The target is a putative adenylate kinase from Methanomicrobiaceae, possibly one domain of the full protein. Adenylate kinases interconvert ATP, ADP and AMP. The binder is a 76-residue helical minibinder. Every structure and effect described here was calculated by models, and no experiment has checked any of it.

Target sequence: MMAAVTGTPGTGKSTVADILRKRGYSVIRQNDTIKPYIIERDSERDADVIDEDKWYEEFGKPDAVVEGHLTHILDADRIVILRLRPDILSERLKSRGYPDEKIRENLEAECLDTVLIETLDIHPEEHILEIDCTFLTPEETVDIIEEFLAGKRGYSFGNTDWSDYIGTLL
Starting binder sequence: SRRAQERFERIMASLELIGPEAALDMLERSFLGSAETRRDLAEARAAHDAGDDRVMEMLRAMQERNVELASRGERD

Here is the predicted structure of the unmutated complex.
């Protein structure tokens, strides 16, 4: 079974992936697979432009957890979307040294539910779990992920609502 | 649901405040991976470029669909 852990940058995907690996899961990080698919560099946003179609086509379907902000486009059997309150997300992205424009774009995407909508465009509803990590430790988040992957927790999404933050970003 | 409707209205209030050009720009940079949303945005952009004053109605329809899809997973 392939499972994706996705979400906008800064939502805690890397920390969750580290814990899953320590708990015995086979974990593949998007960033370890993406280099052959880089088309160009966007220096203003400190980001790579990716041939996503080719990456998707060549990725396959390993028995692993795949972590990254694009992993919801892969042919995973389960998709876990990490969410984070935009004010906290903003502080994390600032501490990473992201340019202001890149921060704003990520906050806009988080407030507009972009990853969820992209996931619903590809995957059946019953395969999707959205987790609001705002008041969870990384260990608590991983506990919820494990319950979902084991079939002990049903799918759920749409409960995270950051629409109050959109006006403050514009 | 009531929660979904309130969410939709808050999003649209913000998009209406900044106007059609800024709303299109923000949505276009946000929704890079959704084919259906990208198609709706391309239609709205074409209407805007043609001087059609119904752009915000088109964006409302798109956003209403998206919020409706998201609300199907609410489980309490």
């Amino acid at each position: 079974m392939m499972a994706a852990v996705t979400g906008t940058p800064g939502t805690g995907k890397s920390t969750v992936a580290d814990i899953l690996r320590k708990r015995g899961y086979s974990v593949i990080r998007q960033n370890d697979t993406i280099k052959p698919y880089i088309i160009e560099r966007d220096s203003e946003r400190d980001a790579d432009v990716i041939d996503e179609d080719k990456w998707y086509e060549e990725f396959g379907k390993p028995d692993a957890v795949v972590e990254g902000h694009l992993t919801h486009i892969l042919d995973a059997d389960r998709i876990v979307i990490l969410r984070l309150r935009p004010d906290i997300l903003s502080e994390r992205l600032k501490s990473r040294g992201y340019p202001d424009e890149k921060i704003r774009e990520n906050l806009e995407a988080e407030c507009l539910d972009t990853v969820l909508i992209e996931t619903l465009d590809i995957h059946p509803e019953e395969h999707i779990l959205e987790i609001d990590c705002t008041f969870l430790t990384p260990e608590e988040t991983v506990d919820i992920i494990e319950e979902f992957l084991a079939g002990k927790r049903g799918y759920s999404f749409g409960n995270t609502d950051w629409s109050d933050y959109i006006g403050t970003l514009l | 649901s009531r929660r979904a409707q309130e969410r939709f209205e808050r999003i649209m209030a913000s998009l209406e405040l900044i106007g059609p050009e800024a709303a299109l720009d923000m949505l276009e940079r946000s929704f890079l991976g959704s084919a259906e949303t990208r198609r709706d945005l391309a239609e709205a952009r074409a209407a805007h470029d043609a001087g059609d004053d119904r752009v915000m109605e088109m964006l409302r329809a798109m956003q209403e669909r998206n919020v409706e899809l998201a609300s199907r997973g609410e489980r309490d």

The site on the target combines several helices with the loop from Tyr155 to Asp161. It has a greasy side (Leu112, Ile117, Ile166, Leu170) and many acids (Glu105, Glu108, Asp113, Glu118, Asp121, Glu125, Asp161, Asp164). In the starting model, the binder's helix 1 set Arg7 and Arg10 against Asp113, Asp161 and Asp164, with Ile11, Ser14 and Ile18 beside Ile166 and Leu170. Helix 2 placed Met26 and Arg29 near Leu112 and Glu108. Phe31 covered Leu112, Thr114 and Ile117, the next few residues ran past Glu118 and Asp121, and the C-terminal end met Glu125 and the Tyr155 loop.

## Mutant 1: G33Y and A35P

These substitutions sat in the loop after helix 2 and at the start of helix 3. Together they were predicted to improve binding clearly, and both were carried forward.

Binder Gly33 had offered only a backbone hydrogen bond to target Glu118. Tyr33 kept it, added a hydrogen bond to Glu52, and packed against Glu52, Leu70, Ile73 and Glu118. Ala35 had made a backbone hydrogen bond to Asp121; Pro35 lost that but packed against the same residue. Tyrosine probably suited a spot with both greasy and polar neighbours, though the two changes were never separated.

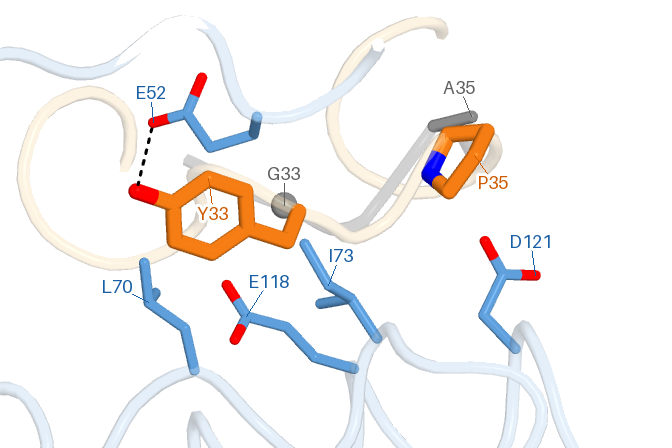
Close-up of G33Y and A35P, with the old side chains in gray, the new ones in orange, and target residues Glu52, Leu70, Ile73, Glu118 and Asp121 in blue. The close-ups each come from a single predicted structure, whose polar contacts are dashed; the description keeps to bonds found in a majority of the models.

## Mutant 2: E36T

With this substitution near the start of helix 3, the modelled interface improved again, by a clear margin. Thr36 joined Tyr33 and Pro35 in the current lead.

Binder Glu36 had a backbone hydrogen bond to target Asp121, but its negative side chain sat close to that residue's own negative charge. Thr36 kept the backbone bond and added a side-chain hydrogen bond to Asp121. The likely reason for the gain is that a clash of like charges gave way to a neutral, polar partner.

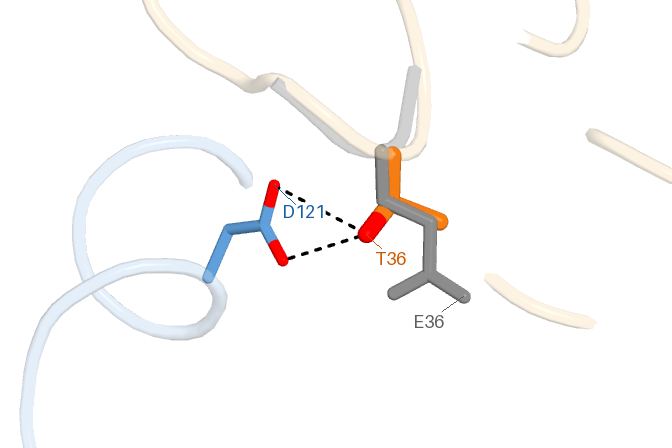
Close-up of E36T beside target residue Asp121.

## Mutant 3: R75K

Swapping one positive residue for another in the C-terminal loop had a predicted effect close to zero, so the current lead stayed as it was.

Arg75 had used its side chain to hydrogen-bond to the backbone of target Tyr155, and it packed on Ser156. Lys75 lost the hydrogen bond but lay against both Tyr155 and Ser156. The added packing may have offset the lost bond.

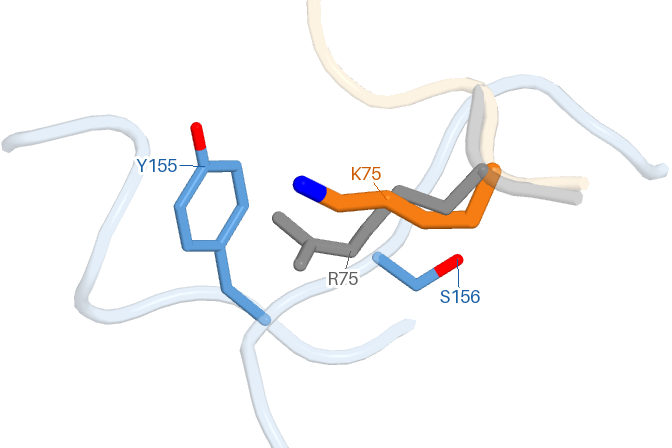
Close-up of R75K with target residues Tyr155 and Ser156.

## Mutant 4: G73F

This substitution, at the end of helix 4, was predicted to impair binding, and it was dropped.

Gly73 had paired backbone to backbone with target Phe157, as did its neighbour Glu74. Phe73 packed on Tyr155, Ser156 and Phe157, but both backbone pairings disappeared, along with Glu74's packing on Gly158. A large side chain probably could not fit here without disturbing that close backbone contact, and the new aromatic packing did not make up for it.

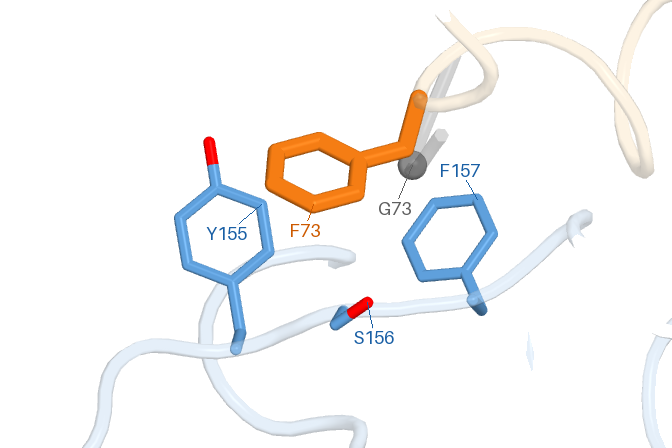
Close-up of G73F with target residues Tyr155, Ser156 and Phe157.

## Mutant 5: L17N

For this helix 1 substitution, the modelled interface neither improved nor deteriorated noticeably, and the current lead was kept.

Neither Leu17 nor Asn17 held a lasting contact with the target. Around them, Ile11 and Ser14 lost their packing on target Ile166, while Met26 gained some on Leu170. A side chain that does not touch the target probably has little direct say in binding, whether greasy or polar.

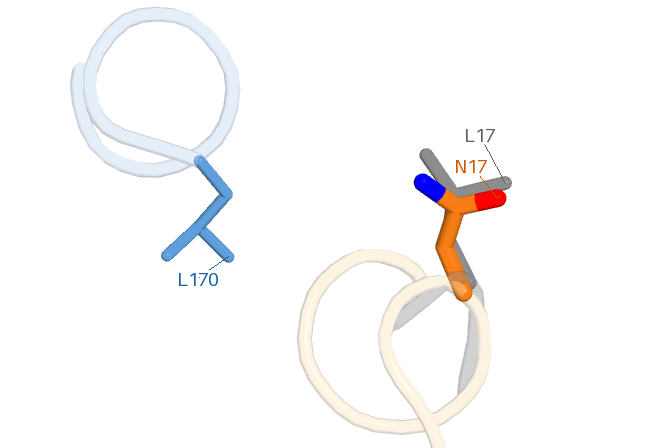
Close-up of L17N with target residue Leu170.

## Mutant 6: R7A and L32V

One substitution fell in helix 1 and the other in the loop after helix 2. The pair was predicted to bind about as well as the current lead, which did not change.

Arg7 had been busy: salt bridges to target Asp113 and Asp161, side-chain hydrogen bonds to the backbone of Gly158 and Thr160, and target Arg83 nearby with the same charge. Ala7 kept only slight contact with Asp161 and Ser163. Val32 retained Leu32's backbone hydrogen bond to Glu118, and Ile11 gained packing on Leu112. The contacts do not explain why losing so much cost so little, and L32V may have masked a loss.

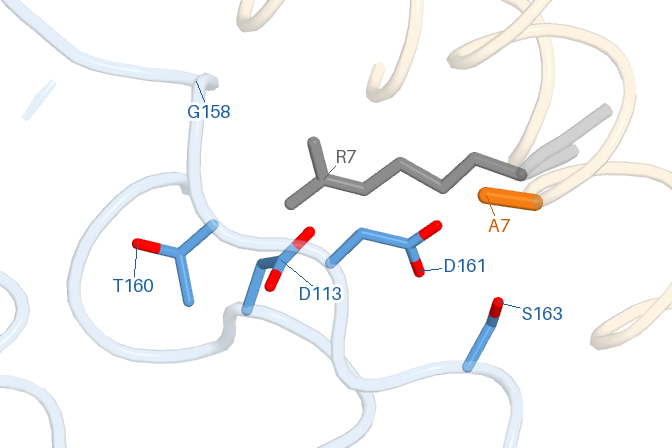
Close-up of R7A with target residues Asp113, Gly158, Thr160, Asp161 and Ser163.

## Mutant 7: R7L

Here position 7 changed alone, to leucine, and the predicted effect was strongly negative. The substitution was rejected.

The same salt bridges and hydrogen bonds of Arg7 were at stake, but the model could not place this mutant reliably on the target, so there are no new contacts to read. A greasy side chain is a poor match for Asp113 and Asp161, which may be part of the reason. Lost charge alone is not a full answer, since Ala7 lacked it too, albeit alongside L32V.

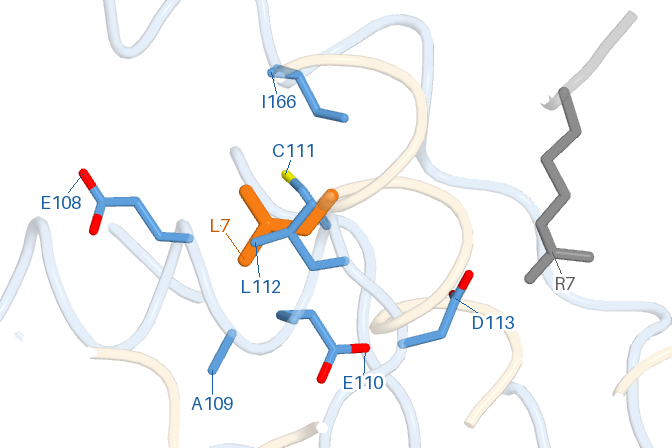
Close-up of R7L, with the mutant laid onto the earlier design's pose, near target residues Glu108, Ala109, Glu110, Cys111, Leu112, Asp113 and Ile166.

## Mutant 8: R3Q

Near the start of helix 1, this substitution left predicted binding essentially level with the current lead, which stood.

Arg3 had hydrogen-bonded to target Asn159. Gln3 lost that and only grazed Asp161. Ile11 and Ser14 also lost their packing on Ile166, while Arg7 moved out of range of target Arg83. The Asn159 hydrogen bond, at the edge of the interface, was probably worth little.

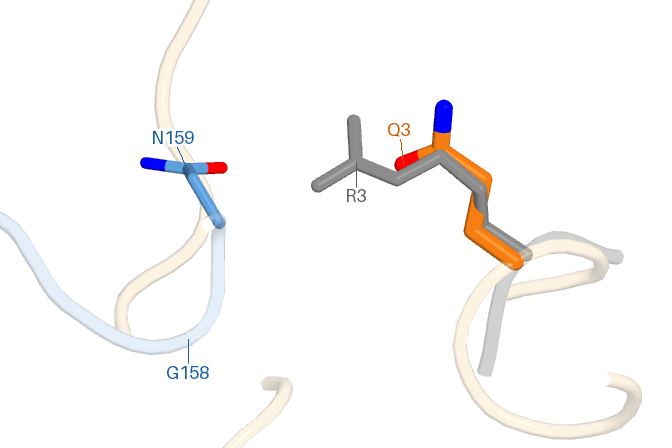
Close-up of R3Q with target residues Gly158 and Asn159.

## Mutant 9: S14H and E43D

With one substitution in helix 1 and one in helix 3, the predicted effect was negligible. Neither was kept.

His14 packed on target Ile166, just as Ser14 had. Position 43 had no steady target contact before or after. Elsewhere, Arg10 gained packing on Ser163 and Asp164, while Ile11 lost Ile166 and Ile18 lost Leu170. These small gains and losses may have cancelled out.

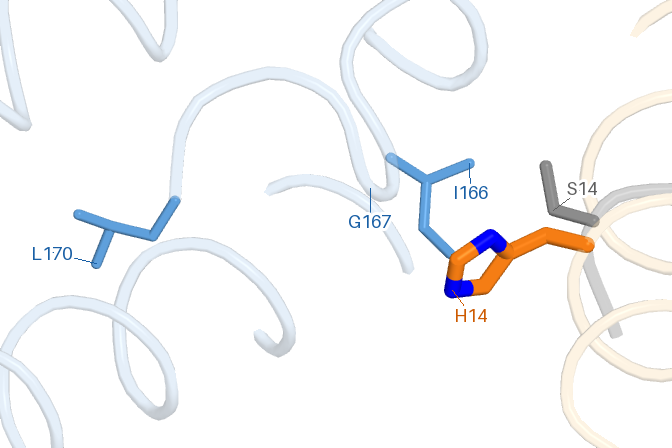
Close-up of S14H with target residues Ile166, Gly167 and Leu170.

## Mutant 10: E6R

Reversing this charge in helix 1 was predicted to leave binding much as it was, and the current lead remained.

Neither Glu6 nor Arg6 had a steady partner on the target. Nearby, Arg10 exchanged its hydrogen bond to Ser163 for packing on Ser163 and Asp164, and Ile11 lost its contact with Ser163. Even a full charge reversal probably matters little when the side chain has no close partner.

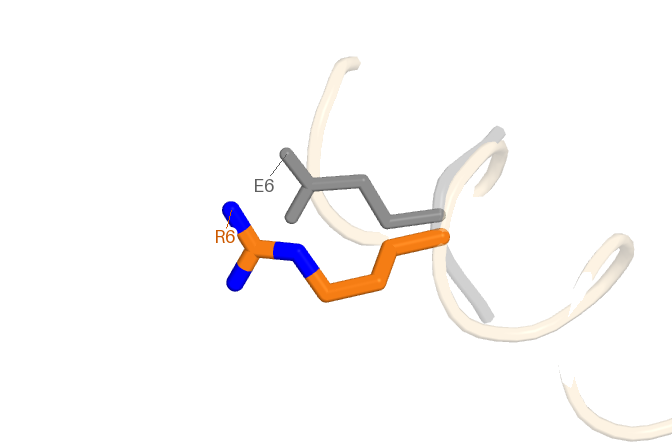
Close-up of E6R, where no target residue is close enough to be drawn.

## Mutant 11: N66Q and R75N

These substitutions, in helix 4 and the C-terminal loop, produced no meaningful predicted change together, and both were set aside.

Gln66 packed on target Ile117 as Asn66 had. Asn75 gave up Arg75's hydrogen bond to the Tyr155 backbone, but formed one with Ser156 and a backbone hydrogen bond to Asn159. New polar contacts probably stood in for the old, though the pair cannot be split.

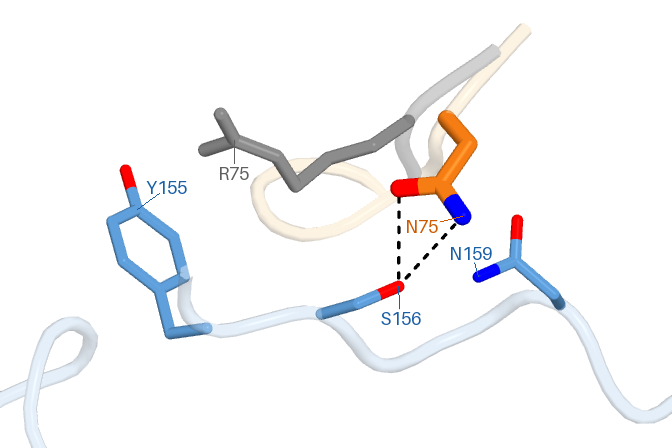
Close-up of R75N with target residues Tyr155, Ser156 and Asn159.

## Mutant 12: F31Q

At this loop position, the modelled interface deteriorated severely. The current lead kept its phenylalanine.

Phe31 had packed on target Leu112, Thr114 and Ile117. Gln31 made only faint contact with those residues and Glu118. Ser30 picked up packing on Ala109 and a backbone hydrogen bond to Thr114, which was not enough. A polar amide is probably a poor substitute for an aromatic ring against leucine and isoleucine.

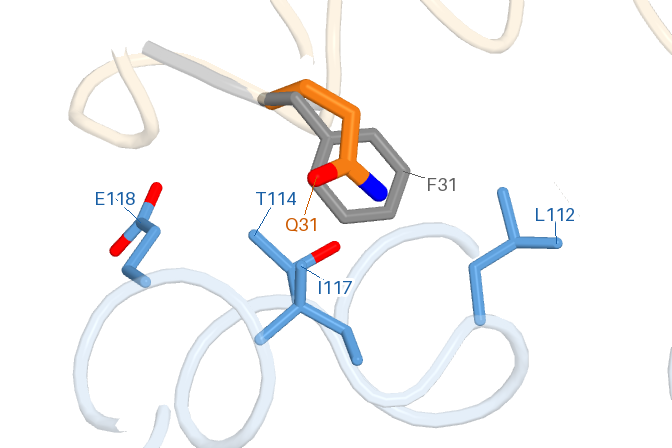
Close-up of F31Q with target residues Leu112, Thr114, Ile117 and Glu118.

## Mutant 13: R3I and I11R

This pair of helix 1 substitutions was predicted to impair binding heavily, and neither was retained.

Ile3 lost Arg3's hydrogen bond to target Asn159. Ile11 had packed on Ser163 and Ile166; Arg11 packed on Leu112 instead and formed a salt bridge with Asp113. Meanwhile Arg7 lost its own salt bridge to Asp113, and Arg10 lost its hydrogen bond to Ser163. The new arginine may simply have displaced Arg7 from a shared acid, but the blame cannot be assigned to either change alone.

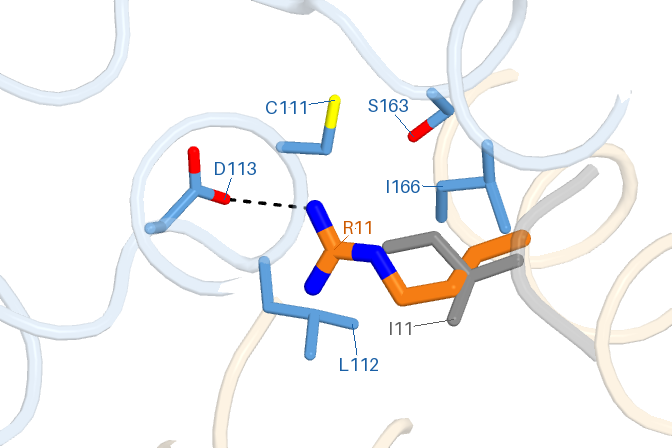
Close-up of I11R with target residues Cys111, Leu112, Asp113, Ser163 and Ile166.

## Mutant 14: S14H and M56F

Histidine returned at position 14, now with a helix 4 substitution, and predicted binding again held steady. The current lead was unchanged.

His14 still packed on target Ile166, and position 56 had no steady contact with either side chain. Arg10 gained packing on Asp164, while Ile11 and Ile18 lost theirs on Ile166 and Leu170. As in the earlier histidine mutant, modest gains and losses may have balanced.

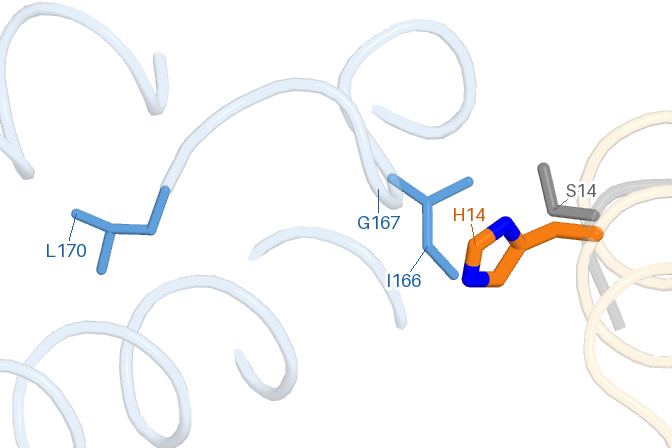
Close-up of S14H with target residues Ile166, Gly167 and Leu170.

## Mutant 15: S14T

Threonine at the same helix 1 position was also predicted to be neutral, and it was not adopted.

Thr14 kept the packing on target Ile166 and reached Leu170 as well, but Ile11 lost its contact with Ile166. The extra methyl group probably gained about as much as its neighbour gave up.

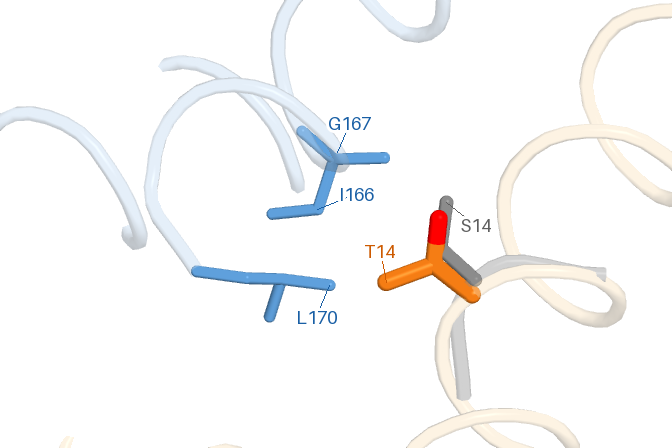
Close-up of S14T with target residues Ile166, Gly167 and Leu170.

## Mutant 16: L69R

This helix 4 substitution had no appreciable predicted effect, so the current lead stood.

Leu69 had made only slight contact with target Leu120 and Phe157. Arg69 packed on Leu120, hydrogen-bonded to its backbone and formed a salt bridge with Asp121. On paper that is a richer set of contacts; the cost of stripping water from the charged groups may have cancelled the benefit.

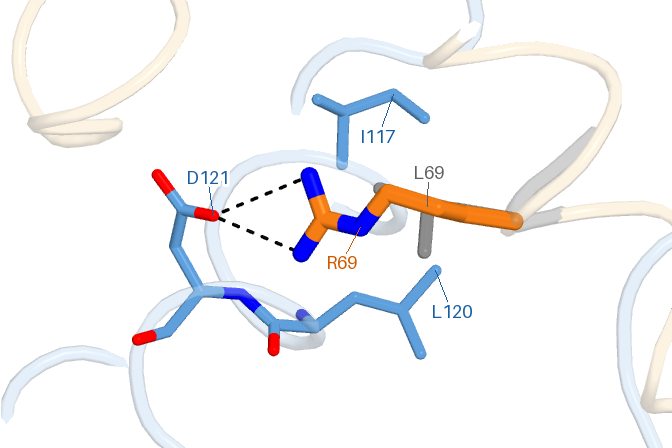
Close-up of L69R with target residues Ile117, Leu120 and Asp121.

## What this target wants from a binder

The best design carried G33Y, A35P and E36T, and was predicted to bind far better than the starting one.

Final binder sequence: SRRAQERFERIMASLELIGPEAALDMLERSFLYSPTTRRDLAEARAAHDAGDDRVMEMLRAMQERNVELASRGERD

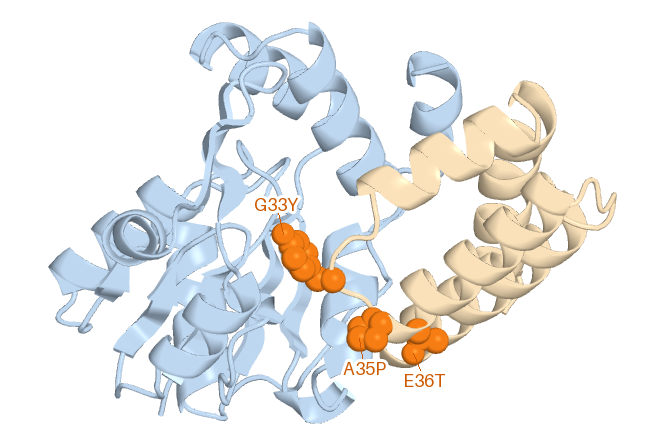
The whole final complex, with the target in pale blue, the binder in pale orange, and the side chains that differ from the start as orange spheres.

The predictions favor a large aromatic at position 31, over the target's Leu112, Thr114 and Ile117; a polar replacement there was costly. They favor tyrosine at 33, reaching Glu52, Leu70 and Ile73, together with proline at 35, although the share owed to each is unknown. At 36, beside Asp121, they favor a small, neutral side chain that can hydrogen-bond, and they count against an acid.

Position 73 is best left as glycine, so that the backbone can pair with Phe157. Leucine at position 7 is to be avoided near Asp113 and Asp161. Arginine is the safe choice there, although alanine was tolerated when paired with L32V. Isoleucine at 11, against Ser163 and Ile166, also looks worth keeping, with the caution that I11R was tried only alongside R3I.

Other places were forgiving. Position 14 accepted serine, threonine or histidine, position 75 accepted lysine, and positions 6 and 17, which do not touch the target, made little difference. Arg10, Arg29 and Arg72 face acids and suit them by charge, but they were never varied, so their importance remains an inference. As L69R showed, an added salt bridge does not guarantee a predicted gain.